Side-chain replacements in a minibinder against FabG

The target is 3-oxoacyl-(acyl-carrier-protein) reductase FabG from Bacillota.

Target sequence: MRTVLITGASKGIGRQATEDFLAAGYNVIANFHTTKMDKSEYPSFQEHIEVIKADVSDYGQVEEMFKKGQVRFGNIDVVINNAAVNYAGLLSRMEEKDWDRIINVNLKGIFNVCKCAVPSMVYRKAGHIINISSMWGITGASCEVAYSVSKAGVIGFTKALAKELAPSNVYVNCVAPGIIQTDMNKAYTQQELEEMIPLGRIGKCRDVSEMLLFLADEKTSFITGQVFSVNGGTVI

Starting minibinder, 76 residues: DERRRRAEQRLGRINLLMVIERFEENGLDGFDEEFYEYLREMAREYIGEDDAPFRERILEALEEMYEEAQEEAEDD

Predicted complex (target, then binder):
Amino acid sequence: MRTVLITGASKGIGRQATEDFLAAGYNVIANFHTTKMDKSEYPSFQEHIEVIKADVSDYGQVEEMFKKGQVRFGNIDVVINNAAVNYAGLLSRMEEKDWDRIINVNLKGIFNVCKCAVPSMVYRKAGHIINISSMWGITGASCEVAYSVSKAGVIGFTKALAKELAPSNVYVNCVAPGIIQTDMNKAYTQQELEEMIPLGRIGKCRDVSEMLLFLADEKTSFITGQVFSVNGGTVI
Amino acid sequence: DERRRRAEQRLGRINLLMVIERFEENGLDGFDEEFYEYLREMAREYIGEDDAPFRERILEALEEMYEEAQEEAEDD
């Protein structure tokens, strides 16, 4: 039975991925930081889930999370780096502490998690790392400069690490979602949605989770270093 | 050309709406007058005259957010 570690698992894409990986037969190490979650939310999977609080920007907390997860489930075969924080505002008004927080969670957090995961994967010559970027990491977004920088950095991180780990049969890929999980579907007409998103709807967290399951599957052993846009055609 | 222009306007519209969503979910800290005016200009730029009812709904939503942000600041 394979084990996946999912950061930012308490809501959104991370919560959906936790549900879907459990249903697919994985053991799941589900990380959260500020938005609480509890294993009692998964009554059918109590023996296959471990919920661990850790701030991914803090290397020591990530190291402890890996120790606990490895004690519970042994080897960690898949890592999904999904934890992220946002900031909206003009760059000229942004305080350094907010900039640092975005970079430390969205980029350093991925470094912290991968630094803990990679040695075992390299030794075993097996592993999958899937990083969650954003369409804003590809195009940039006004009023979200730090977020866009961090998500572009995730893409560069993915490509570089994929090249480094390919000789060890460790695959590193990126998923770049568009608009996912919002009440905008309820706020807008079908015509308005079609004008914004070619497929005519807001994405569901499962639209992203399906790609994560696909990339984690051992059958996809010729895919590494790639960026997969799941955005309904919004960015092509 | 026209197709590229429309795609860029679509992306700018989505950009604006995602920024609005951030504040609706996370609270109105930082929603000051300068930022409010910037978002109004985005709405005028990316939601054209052929979608005026939609633009007016967005402008109204921005105004409500700004008024709420001003009320929260007065409580401090």
């Amino acid at each position: 039975m394979r084990t996946v570690l999912i950061t930012g698992a308490s809501k959104g894409i991370g919560r959906q991925a936790t549900e879907d990986f459990l249903a697919a037969g994985y053991n799941v190490i589900a990380n959260f930081h500020t938005t609480k979650m509890d294993k009692s939310e998964y009554p059918s999977f109590q023996e296959h889930i471990e919920v661990i609080k850790a701030d991914v920007s803090d290397y020591g907390q990530v190291e402890e999370m890996f120790k606990k997860g490895q004690v519970r489930f042994g080897n960690i075969d898949v890592v999904i780096n999904n934890a992220a924080v946002n900031y909206a505002g003009l760059l000229s008004r942004m305080e350094e502490k907010d900039w640092d927080r975005i970079i430390n969670v969205n980029l350093k957090g991925i470094f912290n998690v991968c630094k803990c995961a990679v040695p075992s994967m390299v030794y075993r010559k097996a592993g999958h790392i899937i990083n969650i970027s954003s369409m804003w990491g590809i195009t940039g977004a006004s009023c979200e400069v730090a977020y866009s920088v961090s998500k572009a950095g995730v893409i560069g991180f993915t490509k570089a690490l994929a090249k480094e780990l390919a000789p060890s049969n460790v695959y590193v890929n990126c998923v770049a979602p568009g608009i996912i999980q919002t009440d905008m579907n309820k706020a807008y007409t079908q015509q308005e949605l079609e004008e914004m998103i070619p497929l005519g709807r807001i994405g569901k967290c499962r639209d992203v989770s399906e790609m994560l399951l696909f990339l984690a599957d051992e059958k996809t052993s010729f895919i590494t270093g790639q960026v997969f846009s799941v955005n309904g055609g919004t960015v092509i | 050309d026209e197709r590229r222009r429309r795609a860029e306007q679509r992306l700018g519209r989505i950009n604006l709406l995602m920024v609005i969503e951030r504040f609706e979910e996370n609270g109105l800290d930082g929603f000051d007058e300068e930022f409010y005016e910037y978002l109004r200009e985005m709405a005028r730029e990316y939601i054209g005259e052929d979608d005026a009812p939609f633009r007016e709904r967005i402008l109204e939503a921005l105004e409500e957010m700004y008024e709420e942000a001003q009320e929260e600041a007065e409580d401090d």

Every structure and binding outcome here is predicted by computation, and none has been measured.

The first variant is I14Y/R22D. In the starting design, our incumbent, Ile14 packs against the target's Trp136, Ile179, Met196 and Thr234, and Arg22 against its Asn86 and Ala88. Where these replacements are made, predicted affinity falls sharply. No reliable pose emerges. Tyrosine may be too bulky for the mostly hydrophobic site around position 14, though the charge reversal at 22 could also be responsible.

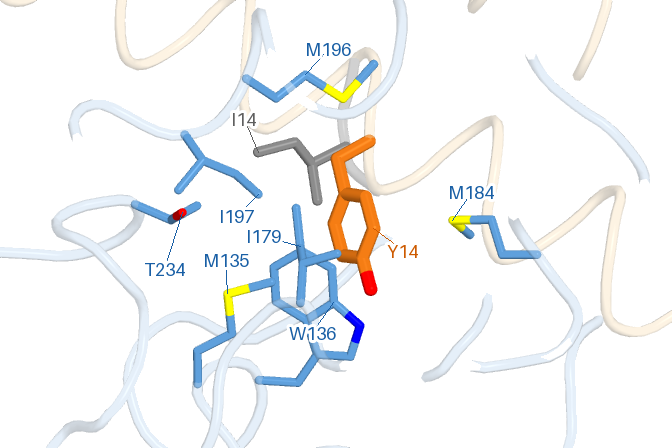
I14Y near target Trp136, Ile179, Met196 and Thr234, with the old side chain gray, the new one orange and target residues blue. Each close-up shows one of several predicted models, with close polar atoms joined by dashes; the text goes by what most predictions agree on, which may be fewer bonds.

In D32N/F35W, the binder gives up Asp32, which forms a salt bridge with target Arg93, and Phe35, which rests on target Gly89, Leu90 and Cys143. As a result, predicted affinity is lost. Trp35 keeps the same neighbors, but Asn32 makes no lasting contact and binder Phe23 leaves target Ala88. Losing the charge pair is a plausible cause, as is crowding by the larger ring.

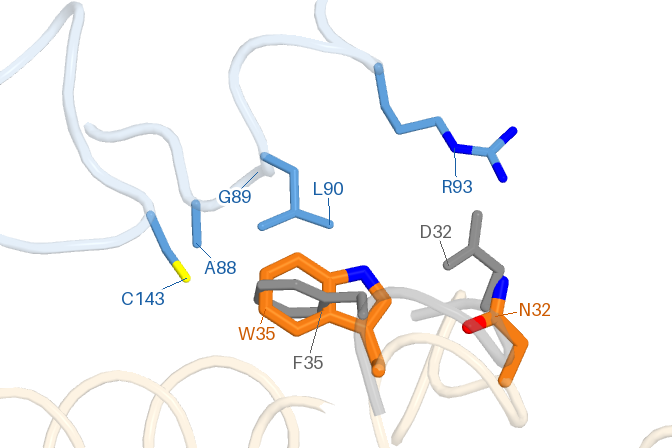
F35W and D32N with target Ala88, Gly89, Leu90, Arg93 and Cys143.

E34G/R57F replaces two charged residues. Glu34 lies against target Leu90 and pairs with Arg93, while Arg57 pairs with target Glu192 and hydrogen-bonds to the Ala187 backbone. Relative to the incumbent, the change weakens the modelled association. Gly34 and Phe57 only graze the target, and binder Asp51 now sits near the like-charged target Glu192 and Glu195. The lost salt bridges probably matter, and glycine may also loosen the binder's second helix.

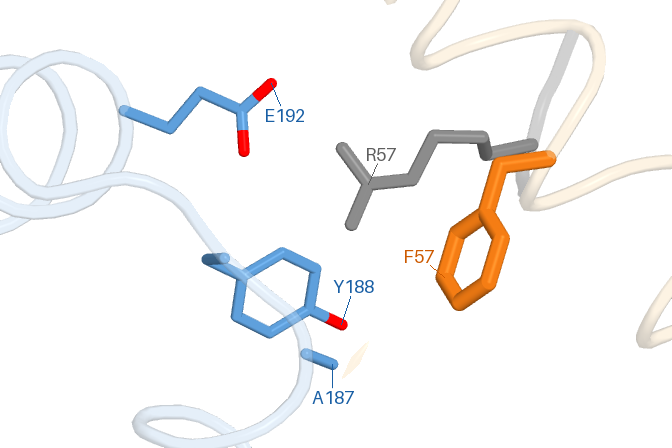
R57F with target Ala187, Tyr188 and Glu192.

L11Q/N15M alters the first helix. Leu11 brushes target Trp136, Thr139, Thr234 and Val235, while Asn15 packs on Trp136, Ala141 and Ser142 and hydrogen-bonds to the Ser142 backbone. The predicted outcome against the incumbent is a loss. Gln11 remains peripheral, and Met15 retains only packing on Ser142. Methionine lacks asparagine's amide, so the missing hydrogen bond is a likely contributor.

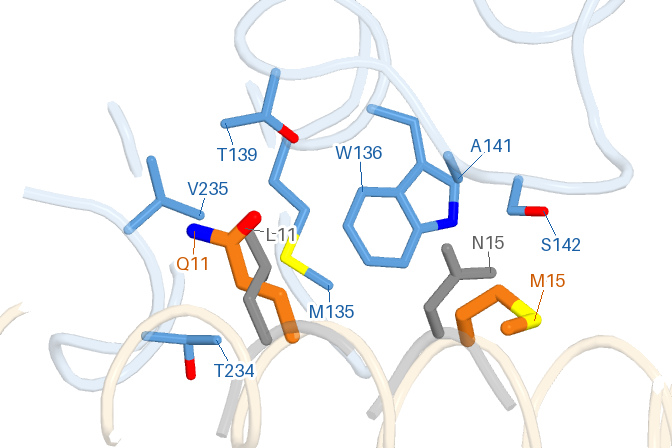
N15M and L11Q with target Trp136, Thr139, Ala141, Ser142, Thr234 and Val235.

E25A/Y38H changes Glu25, which has no persistent target contact, and Tyr38, which packs on target Leu90 and Cys143 and hydrogen-bonds to Ser142. Here the computed affinity is essentially preserved, and the incumbent stays. Ala25 also stays clear of the target, and His38 reproduces the tyrosine's contacts, presumably because it too is a ring with a polar group.

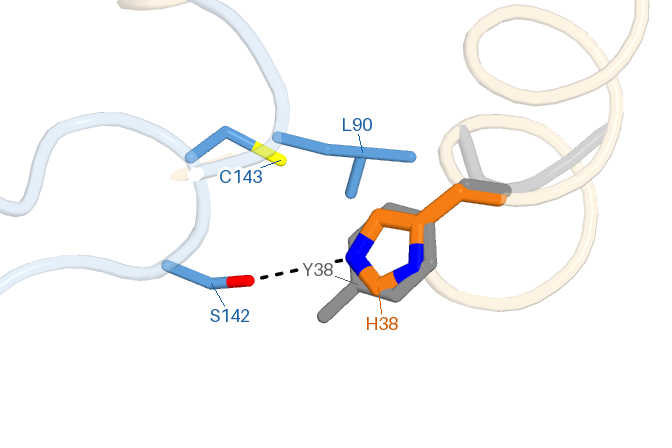
Y38H with target Leu90, Ser142 and Cys143.

L39D/R57E introduces acids at Leu39, which just reaches target Cys143, and at Arg57, the partner of target Glu192 and Ala187. As a result, much of the expected affinity is lost. The complex cannot be modelled with confidence. Glu57 would face another glutamate, turning attraction into repulsion, and Asp39 may disturb the binder's own hydrophobic packing.

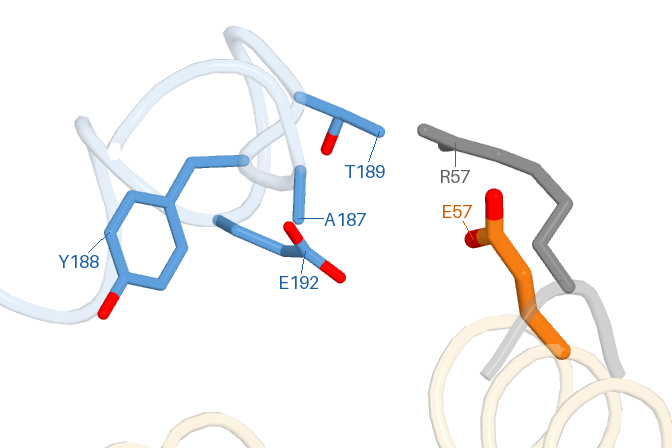
R57E with target Ala187, Tyr188, Thr189 and Glu192.

In R10G/L17F, the outgoing Arg10 lies along target Glu195, Met196 and Pro198, and Leu17 against Met184, Tyr188 and Met196. Relative to the incumbent, the pair hardly alters the predicted association, and it is not kept. Gly10 makes only a glancing contact with Met196. Phe17 packs on target Thr182, Asn185, Tyr188 and Leu193, with backbone-mediated hydrogen bonds to Asn185 and Tyr188. Either the changes offset each other or both positions are tolerant.

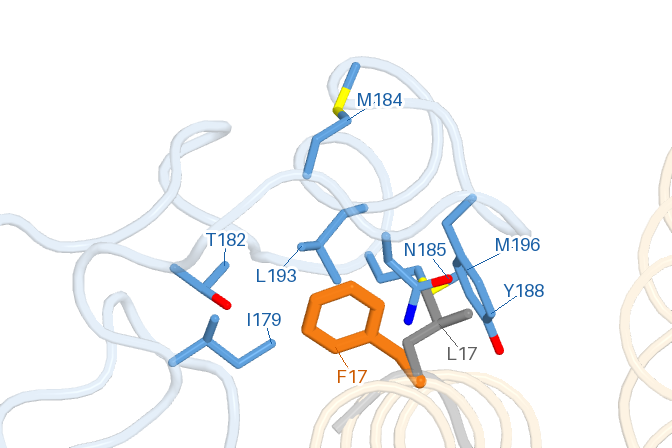
L17F with target Thr182, Met184, Asn185, Tyr188, Leu193 and Met196.

L11A/E34R shortens Leu11, in light contact around target Trp136, and reverses the charge of Glu34, the partner of target Arg93. With the incumbent as the comparison, the prediction is a large loss. There is no dependable pose to inspect. Repulsion between Arg34 and target Arg93 is the natural inference, although Ala11 may share the blame.

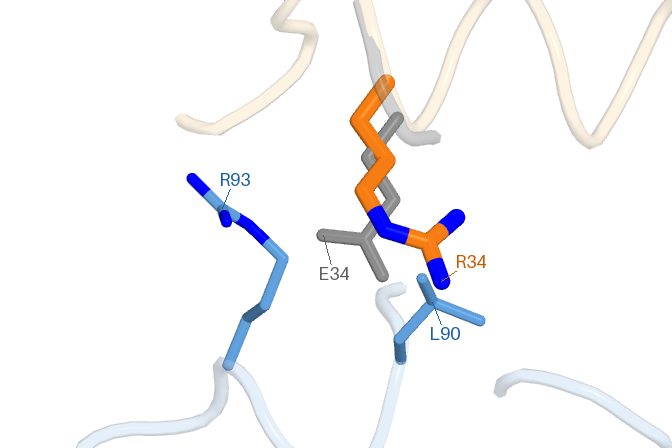
E34R with target Leu90 and Arg93.

R10K/E21A replaces Arg10, on target Glu195, Met196 and Pro198, and Glu21, which packs against and hydrogen-bonds to target Thr182. Where these replacements are made, predicted affinity climbs, and this variant becomes the incumbent. Lys10 keeps only Glu195, and Ala21 lightly meets target Asp183, Met184 and Asn185. Nearby, binder Met18 gains packing on Met184 and binder Glu24 a hydrogen bond to Asn185. A small, neutral residue at 21 may let this target loop settle against the helix, but neither replacement is tested alone.

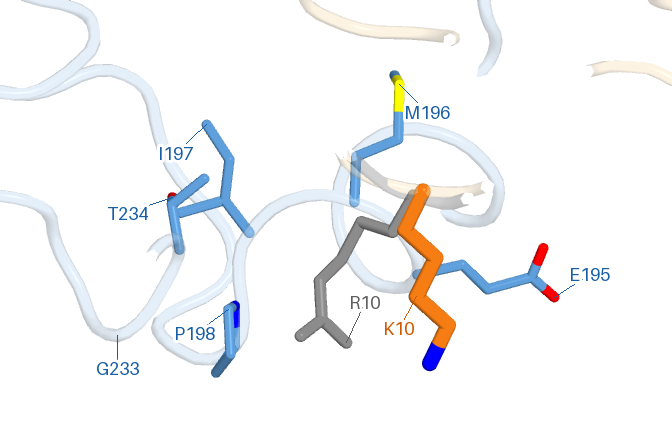
R10K with target Glu195, Met196, Pro198 and Thr234.

A7Q/F35L changes Ala7, which has no regular target partner, and Phe35, on target Gly89, Leu90 and Cys143. As a result, modelled affinity is gained, and both replacements are carried forward. Gln7 makes no consistent contact, and Leu35 touches only Gly89. Elsewhere, binder Val19 reaches target Cys143, Met18 reaches target Leu193 and Glu24 bonds to the target's Lys186 backbone, while Leu17 and Met18 leave target Met184. The smaller leucine may let the binder reseat, but the contacts give no clear explanation.

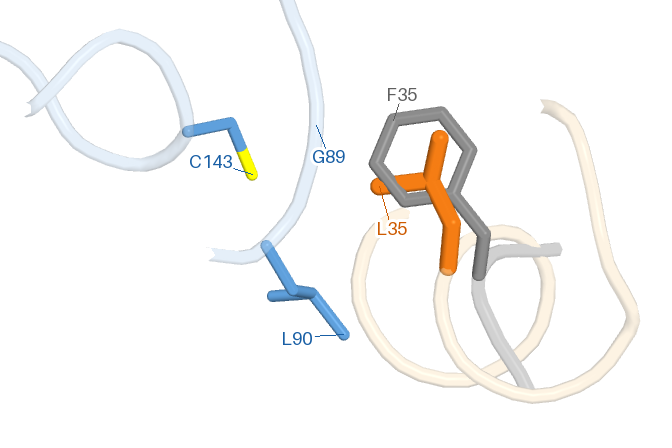
F35L with target Gly89, Leu90 and Cys143.

In E25T/L35Y, the old Glu25 now skims target Asn86 and Thr182, and Leu35 sits on target Gly89. Relative to the incumbent, the pair greatly weakens the predicted association. The binder has no convincing placement. Since phenylalanine fitted at 35 earlier, tyrosine's hydroxyl is a likelier problem than its ring. Threonine, a poor helix former, could also contribute.

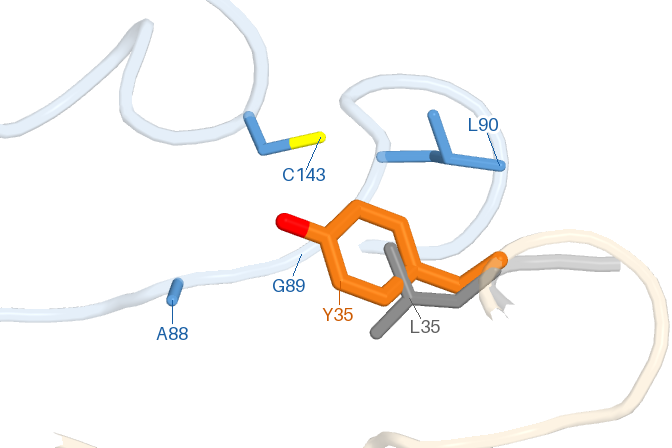
L35Y overlaid on the earlier design's pose, with target Ala88, Gly89, Leu90 and Cys143.

N15V/R57Y replaces Asn15, which contacts target Ala141 and bonds to the Ser142 backbone, and Arg57, still paired with target Glu192. The computed outcome against the incumbent is a heavy loss. No trustworthy pose results. Valine cannot supply that hydrogen bond and tyrosine cannot form the salt bridge, so either could account for it.

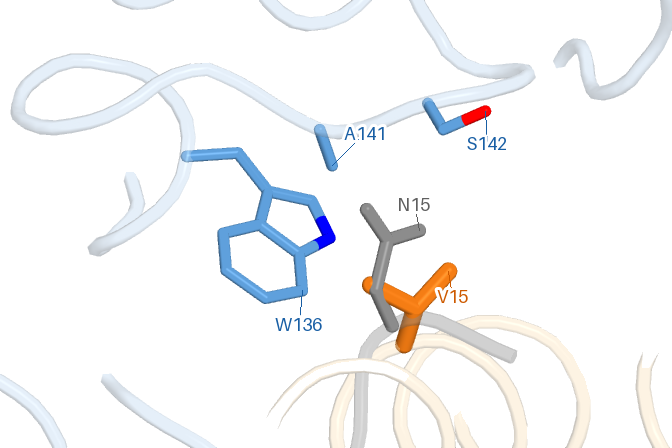
N15V with target Trp136, Ala141 and Ser142.

L35K/R57Y changes Leu35, on target Gly89, and again Arg57, opposite target Glu192. With these replacements, expected affinity drops steeply. The pose is again uncertain. The shared R57Y is a suspect, but Lys35 also puts a positive charge on a largely nonpolar patch near target Arg93.

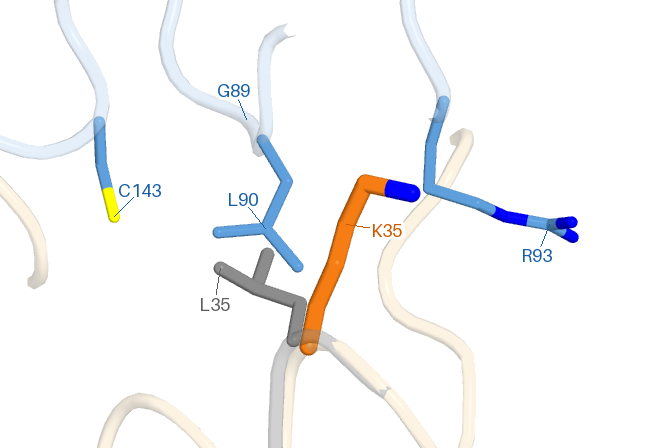
L35K overlaid on the earlier design's pose, with target Gly89, Leu90, Arg93 and Cys143.

K10L/Y38I replaces Lys10, now against target Met196, and Tyr38, which contacts target Leu90, Cys143 and Ser142. As a result, predicted affinity is neither appreciably gained nor lost, and the incumbent stands. Leu10 packs on target Glu195, and Ile38 keeps only Leu90. Binder Arg6 and Arg13 form salt bridges with Glu195, which may compensate. The hydrogen bond from position 38 appears dispensable in this setting.

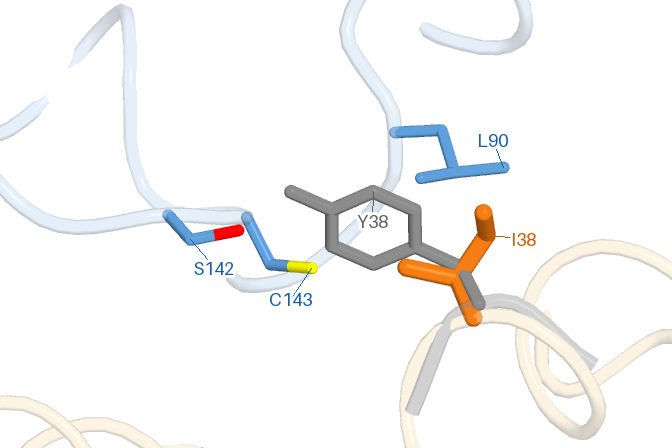
Y38I with target Leu90, Ser142 and Cys143.

L11M/F54K changes Leu11, at the fringe of target Trp136 and Val235, and Phe54, which packs on target Tyr188 and Glu192. Relative to the incumbent, the modelled association is about unchanged, so neither replacement is kept. Met11 packs more closely on Trp136 and Val235, while Lys54 leaves Tyr188 and forms salt bridges with target Glu192 and Glu195. These gains may merely repay the lost aromatic packing.

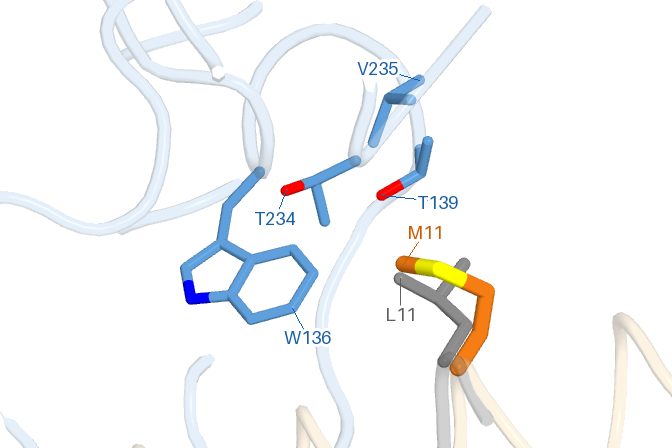
L11M with target Trp136, Thr139, Thr234 and Val235.

D51K/A61I replaces Asp51, a loop residue with no stable target contact in the incumbent, and Ala61, which packs on target Ala187. The predicted outcome is a gain, and this variant takes over. Lys51 forms a salt bridge with target Glu195, while Ile61 only brushes Asn185 and Ala187. Binder Ile14 and Leu17 also gain packing on target Met184. Asp51 lay near Glu195 in several earlier variants, so the charge reversal is the likelier cause, though it is not isolated.

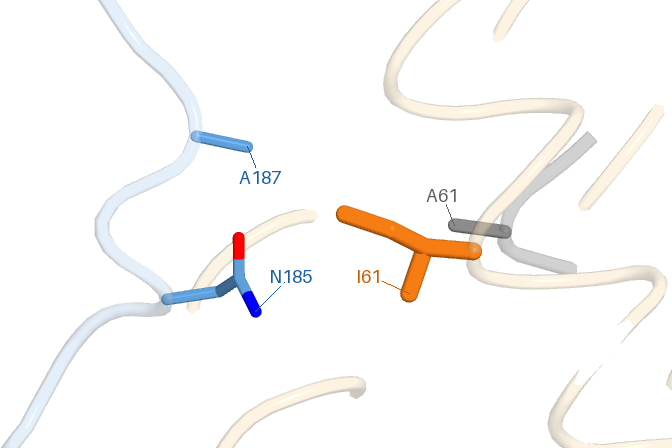
A61I with target Asn185 and Ala187.

The best design overall carries A7Q/R10K/E21A/F35L/D51K/A61I. It is predicted to bind far better than the starting design, with a confidently modelled interface.

Final sequence: DERRRRQEQKLGRINLLMVIARFEENGLDGFDEELYEYLREMAREYIGEDKAPFRERILEILEEMYEEAQEEAEDD

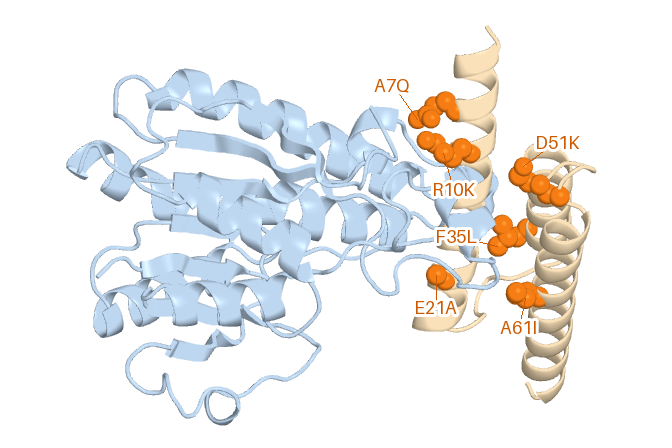
The whole final complex, with the target pale blue, the binder pale orange and side chains that differ from the start as orange spheres.

The predictions favor a hydrophobic center flanked by matched charges, with the caution that every replacement was made as part of a pair. At the center, binder Ile14, Leu17 and Met18 together cover target Trp136, Ile179, Met184 and Met196. Position 14 seems best left aliphatic, whereas 17 accepts phenylalanine. Asn15 supplies an amide for the target's Ser142 backbone, and both variants with a nonpolar residue there fare worse. A small Ala21 suits target Met184, with binder Glu24 bonding to the adjacent Asn185.

On one flank, target Arg93 calls for acids at binder positions 32 and 34. On the other, target Glu192 and Glu195 call for bases, Arg57 and Lys51, and every variant that removes Arg57 loses predicted affinity. Binder Arg22 is also worth keeping, as it pairs with target Glu144 in the final model. Position 35 appears to prefer leucine or phenylalanine, and position 11 leucine or methionine, while 10, 38 and 54 are more forgiving. The models argue against like charges facing either flank, tyrosine at 14, and tryptophan, tyrosine or lysine at 35.